# Mutating a nanobody against a DUF3168 domain-containing protein

The target was a DUF3168 domain-containing protein from Alphaproteobacteria.

Target sequence: MTDAALELQKAVFGALAANAALVSALGGRKLHDLAPVRTAYPYVTFGPASTHDWSTDTEEGDEHFFTINVWSSGKGRSEALQLMGLIETALAALPAAITPYVLVNLRRESREIRFDEDLAAYHGLMRFRAVTEPA

Starting nanobody, numbered sequentially like the target: QVQLQESGGGLVQPGGSLRLSCAASGSISRINSMGWYRQTPGNQRELVATILKTGSTYYADSLKGRFTISRENAENTVYLQMNSLKPEDTAIYYCKYWIYDSYDRIRSYWGQGTQVTVSS

Backbone model:
Amino acid sequence: MTDAALELQKAVFGALAANAALVSALGGRKLHDLAPVRTAYPYVTFGPASTHDWSTDTEEGDEHFFTINVWSSGKGRSEALQLMGLIETALAALPAAITPYVLVNLRRESREIRFDEDLAAYHGLMRFRAVTEPA
Amino acid sequence: QVQLQESGGGLVQPGGSLRLSCAASGSISRINSMGWYRQTPGNQRELVATILKTGSTYYADSLKGRFTISRENAENTVYLQMNSLKPEDTAIYYCKYWIYDSYDRIRSYWGQGTQVTVSS
């Protein structure tokens, strides 16, 4: 049986890549674990993730925390805000079926924007929590 | 404390339909996801359908478009529309809610169960 964290990561990537509006706003399929050195803005990176046993007396499952980063060199915050909104829309379409698991909870915990002076770019940081159970 | 109550079960002929509902009471302001499970004698509960707060749904493969899960957020109620019922659908059906508690931990709660019997 494949790992729940791996199947969730695949599903998240797939949902983002399948959202035509997000891909268009990025100027391509610019979704990276580790962005190439000269990746043109805007783009998305997957940040830190953790998985923890989510057990009750009656069922087994995992609780996942993961992050998604938006990088934007626009003149203000509007491109980063748009991209974060498109990410939320894409993840709202995330299928509950993550075979052999079922996604039984998904919530955006926070989102924030900061200007990164070293990169001269806006950084949109999104944090998510999910729960999966075996199907 | 959260309390869940199913209704709408009963006896039905093959090919018939039933609509199950499950209502939550108690400290319910933080409901996230809802679902339906079923159990036959001597077997573990099996997942039937889930609906996320986002509206995304999951259905067990064996149902193949015969069942539809929906939710009414204003009344904290989940429904299961069961069509084209077959004898193998005979089971006790349980609703399950996933709720965030006052410490922001996700918790799950089960209903009491409602019997669905499909026989000619």
């Amino acid at each position: 049986m494949t790992d729940a964290a791996l199947e969730l990561q695949k599903a998240v990537f797939g949902a983002l890549a399948a959202n035509a509006a997000l891909v268009s706003a990025l100027g391509g399929r610019k979704l990276h674990d580790l962005a190439p050195v000269r990746t043109a803005y805007p783009y998305v990176t997957f940040g830190p993730a953790s998985t923890h046993d989510w057990s009750t007396d009656t069922e087994e499952g995992d609780e996942h925390f993961f992050t998604i980063n938006v990088w934007s060199s626009g003149k203000g915050r509007s491109e980063a805000l748009q991209l974060m909104g498109l990410i939320e829309t894409a993840l709202a379409a995330l299928p509950a079926a993550i075979t052999p698991y079922v996604l039984v909870n998904l919530r955006r915990e926070s989102r924030e924007i900061r200007f990164d002076e070293d990169l001269a770019a806006y950084h949109g940081l999104m944090r998510f929590r999910a729960v999966t159970e075996p199907a | 404390q959260v309390q869940l109550q199913e209704s709408g079960g009963g006896l039905v002929q093959p090919g018939g339909s039933l609509r199950l509902s499950c209502a939550a009471s108690g400290s319910i302001s933080r409901i996230n996801s809802m679902g339906w499970y079923r159990q036959t004698p001597g077997n573990q509960r099996e997942l039937v359908a889930t609906i996320l707060k986002t509206g995304s749904t999951y259905y067990a493969d064996s149902l193949k478009g015969r069942f539809t899960i929906s939710r009414e957020n204003a009344e904290n109620t989940v429904y299961l529309q069961m069509n084209s019922l077959k004898p193998e659908d005979t089971a006790i059906y349980y609703c399950k809610y996933w709720i965030y508690d006052s410490y922001d931990r996700i918790r799950s709660y089960w209903g009491q169960g409602t019997q669905v019997t499909v026989s000619s």

All structures here were computed rather than measured, so every effect on binding is a prediction.

## Step 1: L52S

Leu52, in the binder's CDR2 loop, rested against target Ala96, Leu103 and Val104. Once L52S was introduced, the predicted interaction weakened sharply, and the starting design remained the parent sequence. The variant could not be placed reliably on the target. Small, polar serine probably left this hydrophobic patch uncovered.

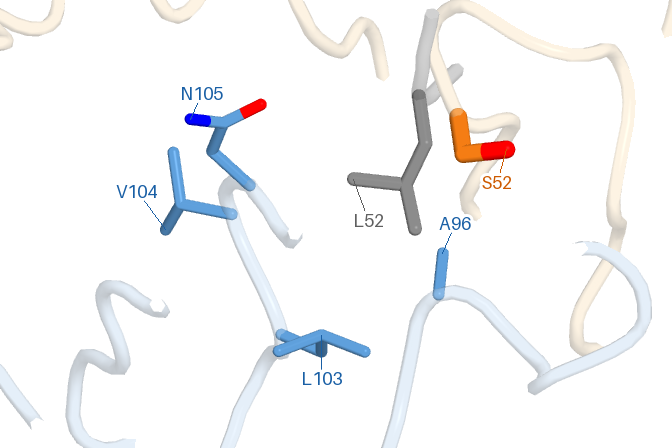
L52S, with the old side chain gray, the new one orange, and target Ala96, Leu103, Val104 and Asn105 blue. The close-ups each come from a single predicted structure, whose polar contacts are dashed; the text follows the consensus of the predictions, so the two can differ.

## Step 2: D104T

Asp104, in CDR3, lay near target Glu109, formed salt bridges with Arg107 and Arg129, and made a backbone hydrogen bond to the latter. D104T was classed as strongly affinity-reducing in the prediction and was dropped. No dependable pose emerged, but the attraction to the arginines had apparently outweighed any repulsion from Glu109.

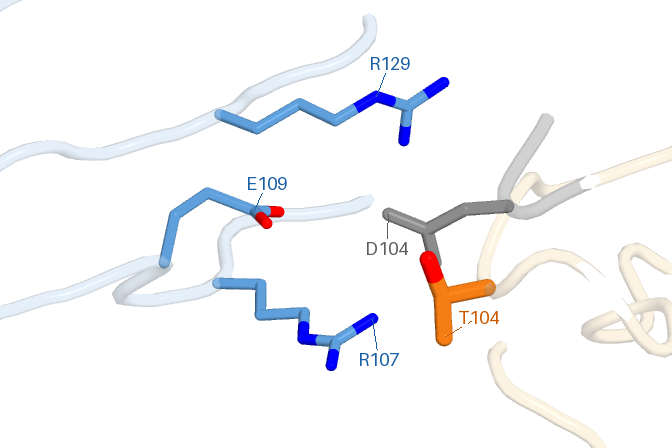
D104T beside target Arg107, Glu109 and Arg129.

## Step 3: L52I and S56M

Leu52, on the hydrophobic patch, changed together with its CDR2 neighbor Ser56, which hydrogen-bonded to the backbone of target Leu94. The variant's predicted grip loosened greatly, and the parent sequence stayed. With its placement uncertain, either isoleucine's different branching or methionine's extra length could have been responsible.

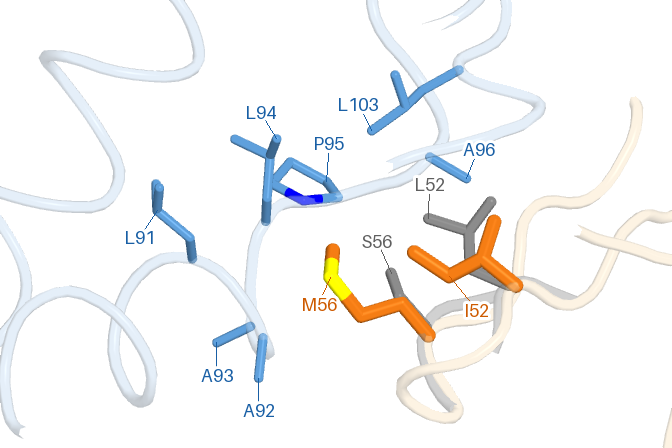
L52I and S56M laid onto the parent pose, near target Leu94, Ala96 and Leu103.

## Step 4: N32E, S33G and S108T

In CDR1, Asn32 touched and hydrogen-bonded to target Asn105, while Ser33 bonded to the backbone of target Val104. Ser108, in CDR3, bonded to target Glu59. With all three mutated, the computed interaction became far weaker, and none was kept. No trustworthy complex resulted. Disrupted hydrogen bonding was a plausible cause, though no single mutation could be blamed.

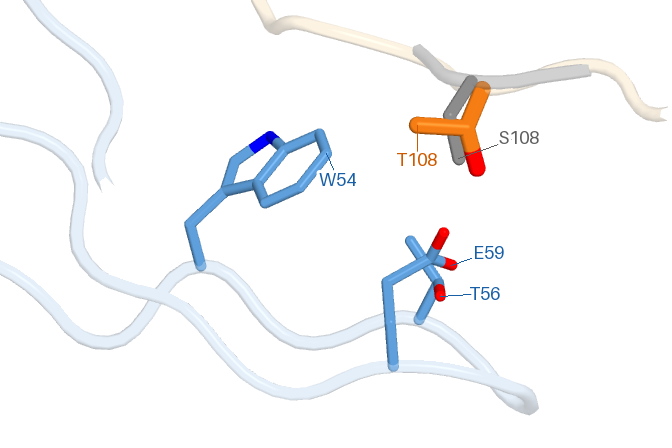
S108T laid onto the parent pose, beside target Trp54, Thr56 and Glu59.

## Step 5: S56R and D104E

Binder Ser56 had bonded to the target backbone at Leu94, and binder Asp104 had paired with target Arg107 and Arg129. The double mutant was predicted to be strongly affinity-reducing and was discarded. Its pose was unresolved. Glutamate preserved the charge, so its longer reach, the bulk of the new arginine, or both may have spoiled the fit.

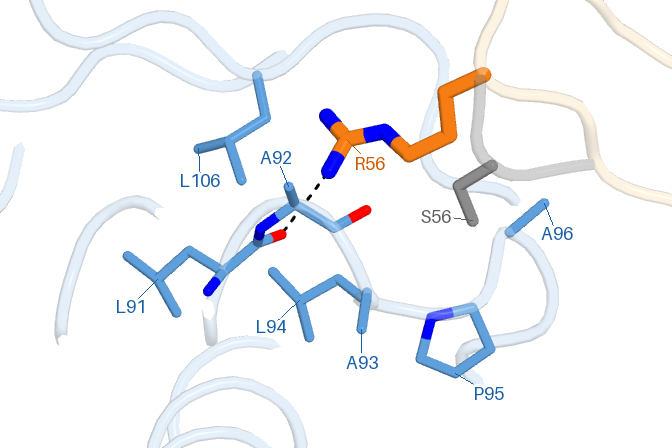
S56R near target Ala92, Leu94, Pro95 and Ala96.

## Step 6: S56R and T57I

Ser56, the partner of target Leu94, again became arginine, this time alongside a change at CDR2 Thr57, which only grazed target Ala96. The modeled grip loosened drastically, leaving the parent sequence in place. There was no reliable structure to inspect. Arg56 was common to this loss and the previous one, which made it a suspect, but it was never tested alone.

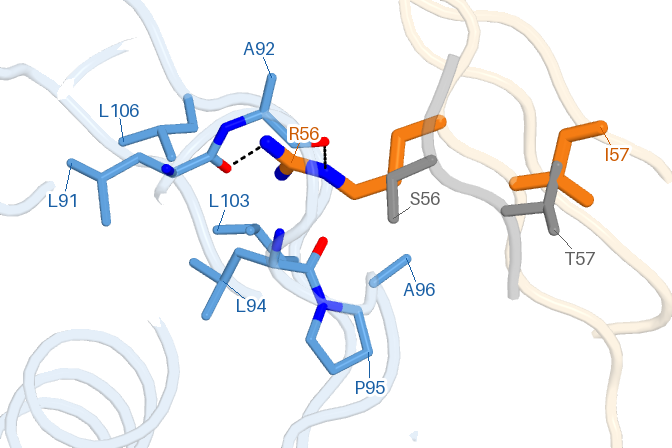
S56R and T57I near target Leu94, Pro95, Ala96 and Leu103.

## Step 7: N32H, L52F and S108T

Binder Asn32, Leu52 and Ser108 had contacted the target's Asn105, hydrophobic patch and Glu59, respectively. Once these mutations were introduced, the predicted interaction weakened severely, and they were set aside. The variant had no convincing placement. Each new side chain was larger than the old, so crowding was one possible explanation.

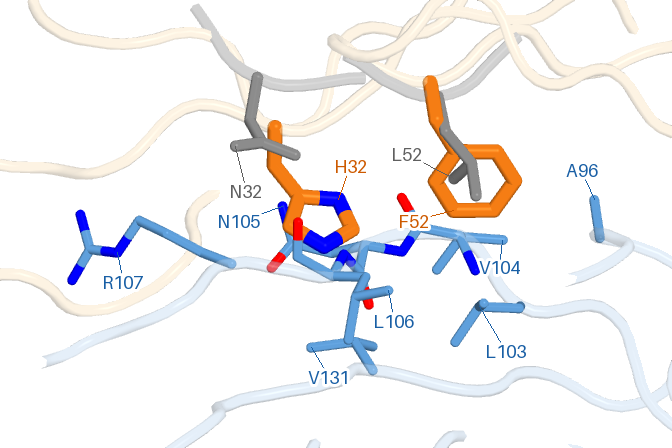
L52F and N32H laid onto the parent pose, near target Ala96, Leu103, Val104 and Asn105.

## Step 8: S56G

This mutation removed the side chain of Ser56, the CDR2 residue hydrogen-bonded to the backbone of target Leu94. The prediction classed S56G as affinity-enhancing, and the variant became the parent sequence.

Gly56 only brushed target Leu94, Pro95 and Ala96, and the gains appeared elsewhere. Binder Thr57 formed a backbone-to-backbone hydrogen bond with target Ala96, while binder Ser33 and Tyr58 settled against target Val104 and Ala135, respectively. Glycine's small size and backbone freedom probably let the loop seat better, repaying the lost bond.

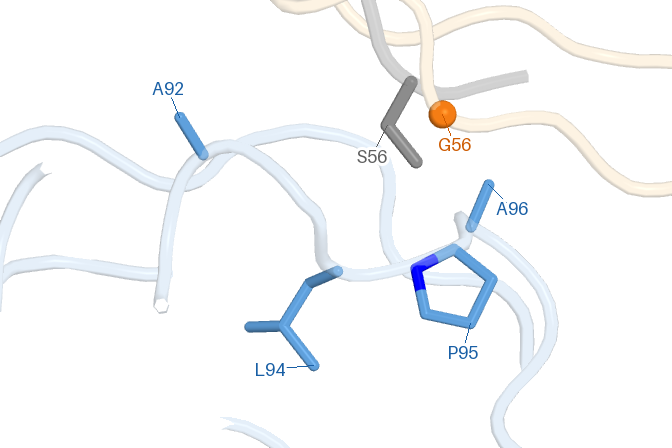
S56G beside target Ala92, Leu94, Pro95 and Ala96.

## Step 9: L52Y and I106L

Binder Leu52 still covered the hydrophobic patch. Ile106, in CDR3, lay against target Trp54, Asn105 and Val131, with a backbone hydrogen bond to Trp54. The variant's predicted grip was much looser than that of the new parent sequence, and it was dropped. Its contacts could not be established. Tyrosine may have been too large, or leucine the wrong shape.

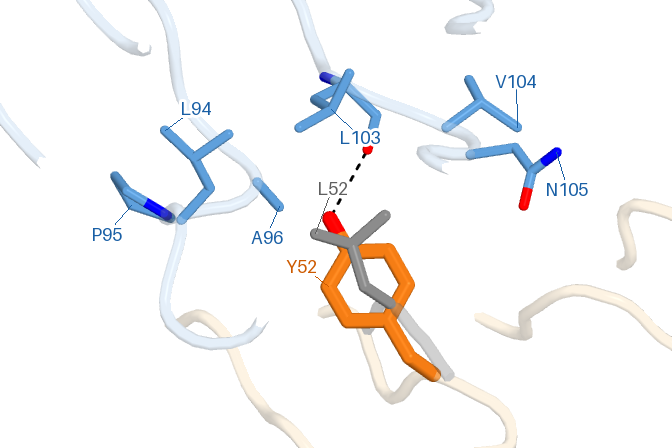
L52Y near target Ala96, Leu103 and Val104.

## Step 10: N32S, L52E and G56F

Binder Asn32 bonded to target Asn105, binder Leu52 sat on the hydrophobic patch, and binder Gly56 skimmed the target loop around Pro95. With these mutations in place, the computed interaction weakened greatly, and the parent sequence was retained. No credible pose was found. Burying a charge at position 52 or forcing a ring into position 56 could each have been costly.

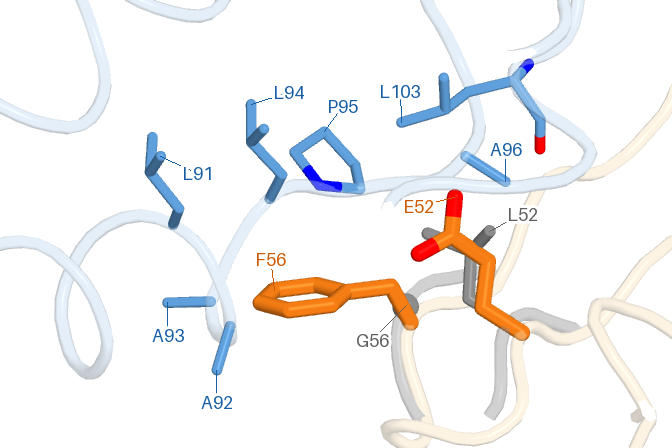
L52E and G56F laid onto the parent pose, near target Leu94, Pro95, Ala96 and Leu103.

## Step 11: G56A, Y100F and D104F

Binder Gly56 lightly touched the same target loop. Tyr100, in CDR3, hydrogen-bonded to target Asn105 and leaned on it, Arg107 and Arg129, while binder Asp104 engaged both arginines. This mutant was predicted to be strongly affinity-reducing and was not kept. Its geometry was uncertain. Losing the negative charge echoed step 2, although the missing tyrosine hydroxyl or added alanine methyl may also have mattered.

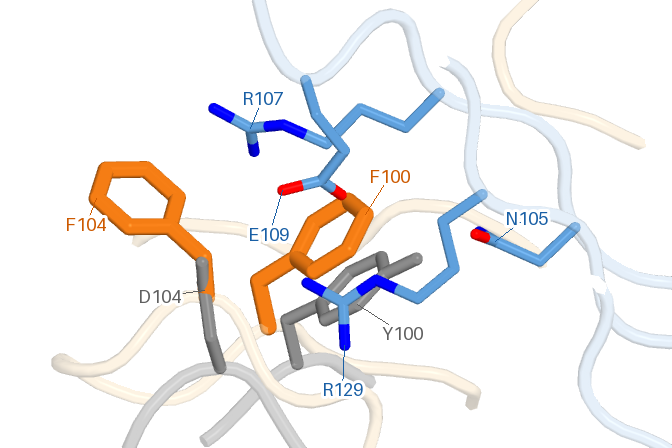
Y100F and D104F beside target Asn105, Arg107, Glu109 and Arg129.

## Step 12: I31Y and I99G

Neither Ile31 in CDR1 nor Ile99 in CDR3 had a lasting contact with the target. The predicted grip of this variant tightened, and both mutations joined the parent sequence.

Tyr31 made a backbone hydrogen bond to target Asn105 and lay against Arg107, a favorable partner for an aromatic ring. Binder Arg30 no longer sat near that like-charged arginine, and binder Asn32 lost its contacts with target Asn105. The CDR1 rearrangement may explain the gain, but Gly99, though still out of contact, could have helped by altering CDR3.

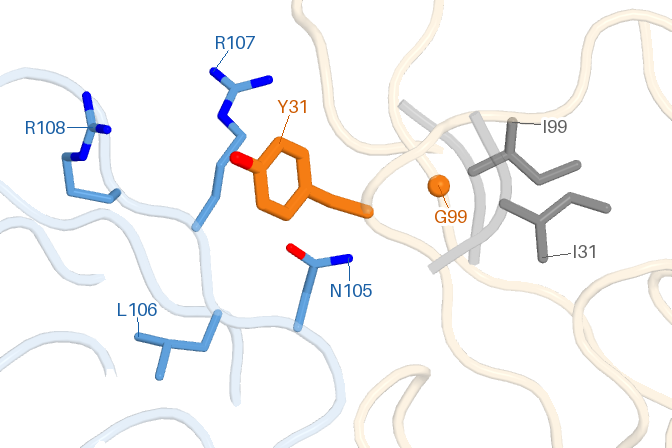
I31Y and I99G, with the old binder laid onto the new pose and target Asn105 through Arg108 shown.

## Step 13: Y103L

Tyr103, in CDR3, did not consistently touch the target. Once Y103L was introduced, the predicted interaction persisted essentially unaltered, and the parent sequence kept its tyrosine. Leucine made no stable contact either, which probably explained the indifference.

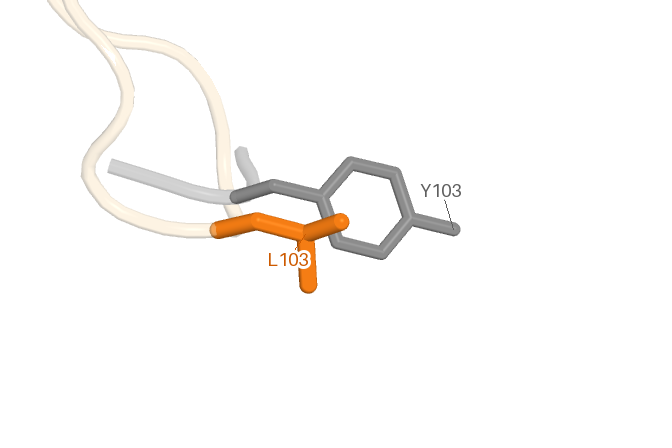
Y103L, with no target residue close enough to draw.

## Step 14: S29D, K53S and T54S

Ser29 in CDR1 and Lys53 in CDR2 lacked regular target partners, whereas binder Thr54 touched target Ala92 and hydrogen-bonded to its backbone. The triple mutant was computed to be affinity-enhancing and became the parent sequence.

Asp29 hydrogen-bonded to target Asn105, while binder Ser53 stayed out of contact and Ser54 scarcely reached target Ala92. Binder Tyr100 traded its bond to target Asn105 for one to Glu63 and gained packing against Val131, and binder Ser33 nestled against target Val104. Binder Asp104 lost its salt bridge to target Arg107 and its backbone bond to Arg129. The reorganized polar network may have been better overall, but no mutation could be credited alone.

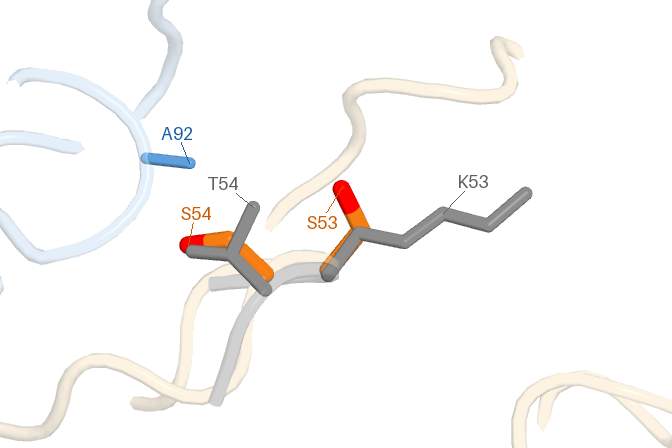
T54S and K53S, shown with target Ala92.

## Step 15: S54R and Y58K

In CDR2, Ser54 just reached target Ala92, and Tyr58 spread across target Ala96, Ala97, Val102 and Ala135. The variant's modeled grip loosened greatly, and it was rejected. Arg54 pressed against target Ala92, and Lys58 kept the tyrosine's partners except Ala135, which binder framework residue Leu47 also lost. A flexible, charged lysine probably suited this nonpolar surface poorly, though Arg54 may have contributed.

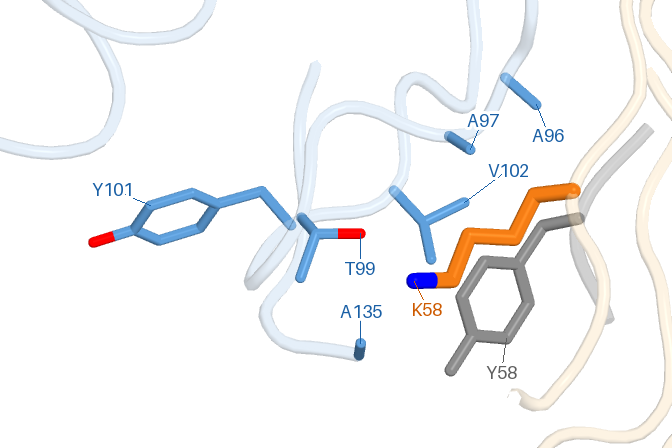
Y58K near target Ala96, Ala97, Val102 and Ala135.

## Step 16: Y31F and Y58R

Binder Tyr31 contacted target Asn105 and Arg107, while binder Tyr58 covered the same nonpolar surface as before. Once both were mutated, the predicted interaction weakened sharply, and the parent sequence stood. Phe31 preserved the old contacts, but Arg58 retained packing only with target Ala96, and binder Leu47 again lost target Ala135. Together with step 15, this suggested that the ring at position 58 mattered, although neither step isolated it.

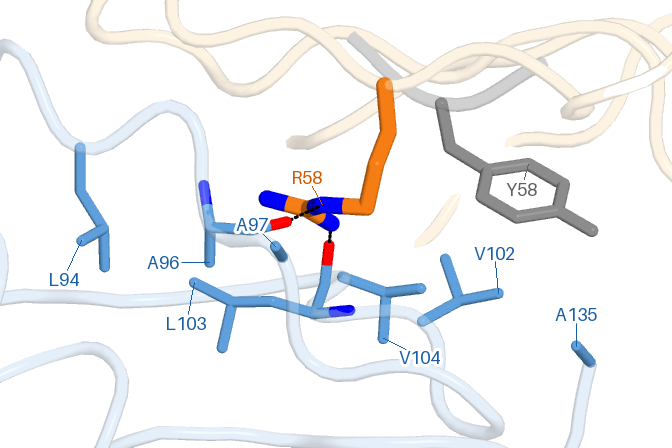
Y58R near target Ala96, Ala97, Val102 and Ala135.

## The final design

The best design came from step 14 and carried S29D, I31Y, K53S, T54S, S56G and I99G. It was predicted to bind far better than the starting nanobody, with a confidently modeled interface.

Final sequence: QVQLQESGGGLVQPGGSLRLSCAASGSIDRYNSMGWYRQTPGNQRELVATILSSGGTYYADSLKGRFTISRENAENTVYLQMNSLKPEDTAIYYCKYWGYDSYDRIRSYWGQGTQVTVSS

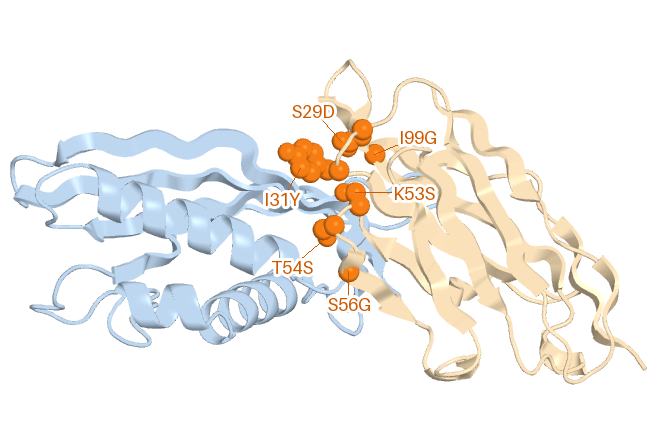
The final complex, with the target pale blue, the binder pale orange, and side chains that differ from the start as orange spheres.

## What this target wants from a binder

The predictions favored nonpolar cover for target Ala96, Ala97 and Val102 through Val104, supplied by binder Leu52 and Tyr58. Nearby, they favored glycine at binder position 56, with Thr57 pairing backbone to backbone with the target.

Around target Asn105, Arg107 and Arg129, they favored aromatic rings at binder positions 31 and 100 and aspartates at 29 and 104, although only position 104 was tested alone. Binder Trp98 and Ile106 provided hydrophobic packing against target Trp54. Binder Lys96 paired with target Glu59 and Glu133, and binder Ser108 also bonded to that Glu59. The case for these last positions rested mainly on modeled contacts.

The predictions argued most directly against serine at binder position 52 and threonine at 104. Evidence from combined mutations also discouraged the other replacements tried at those sites, bulky side chains at 56, and positively charged ones at 58.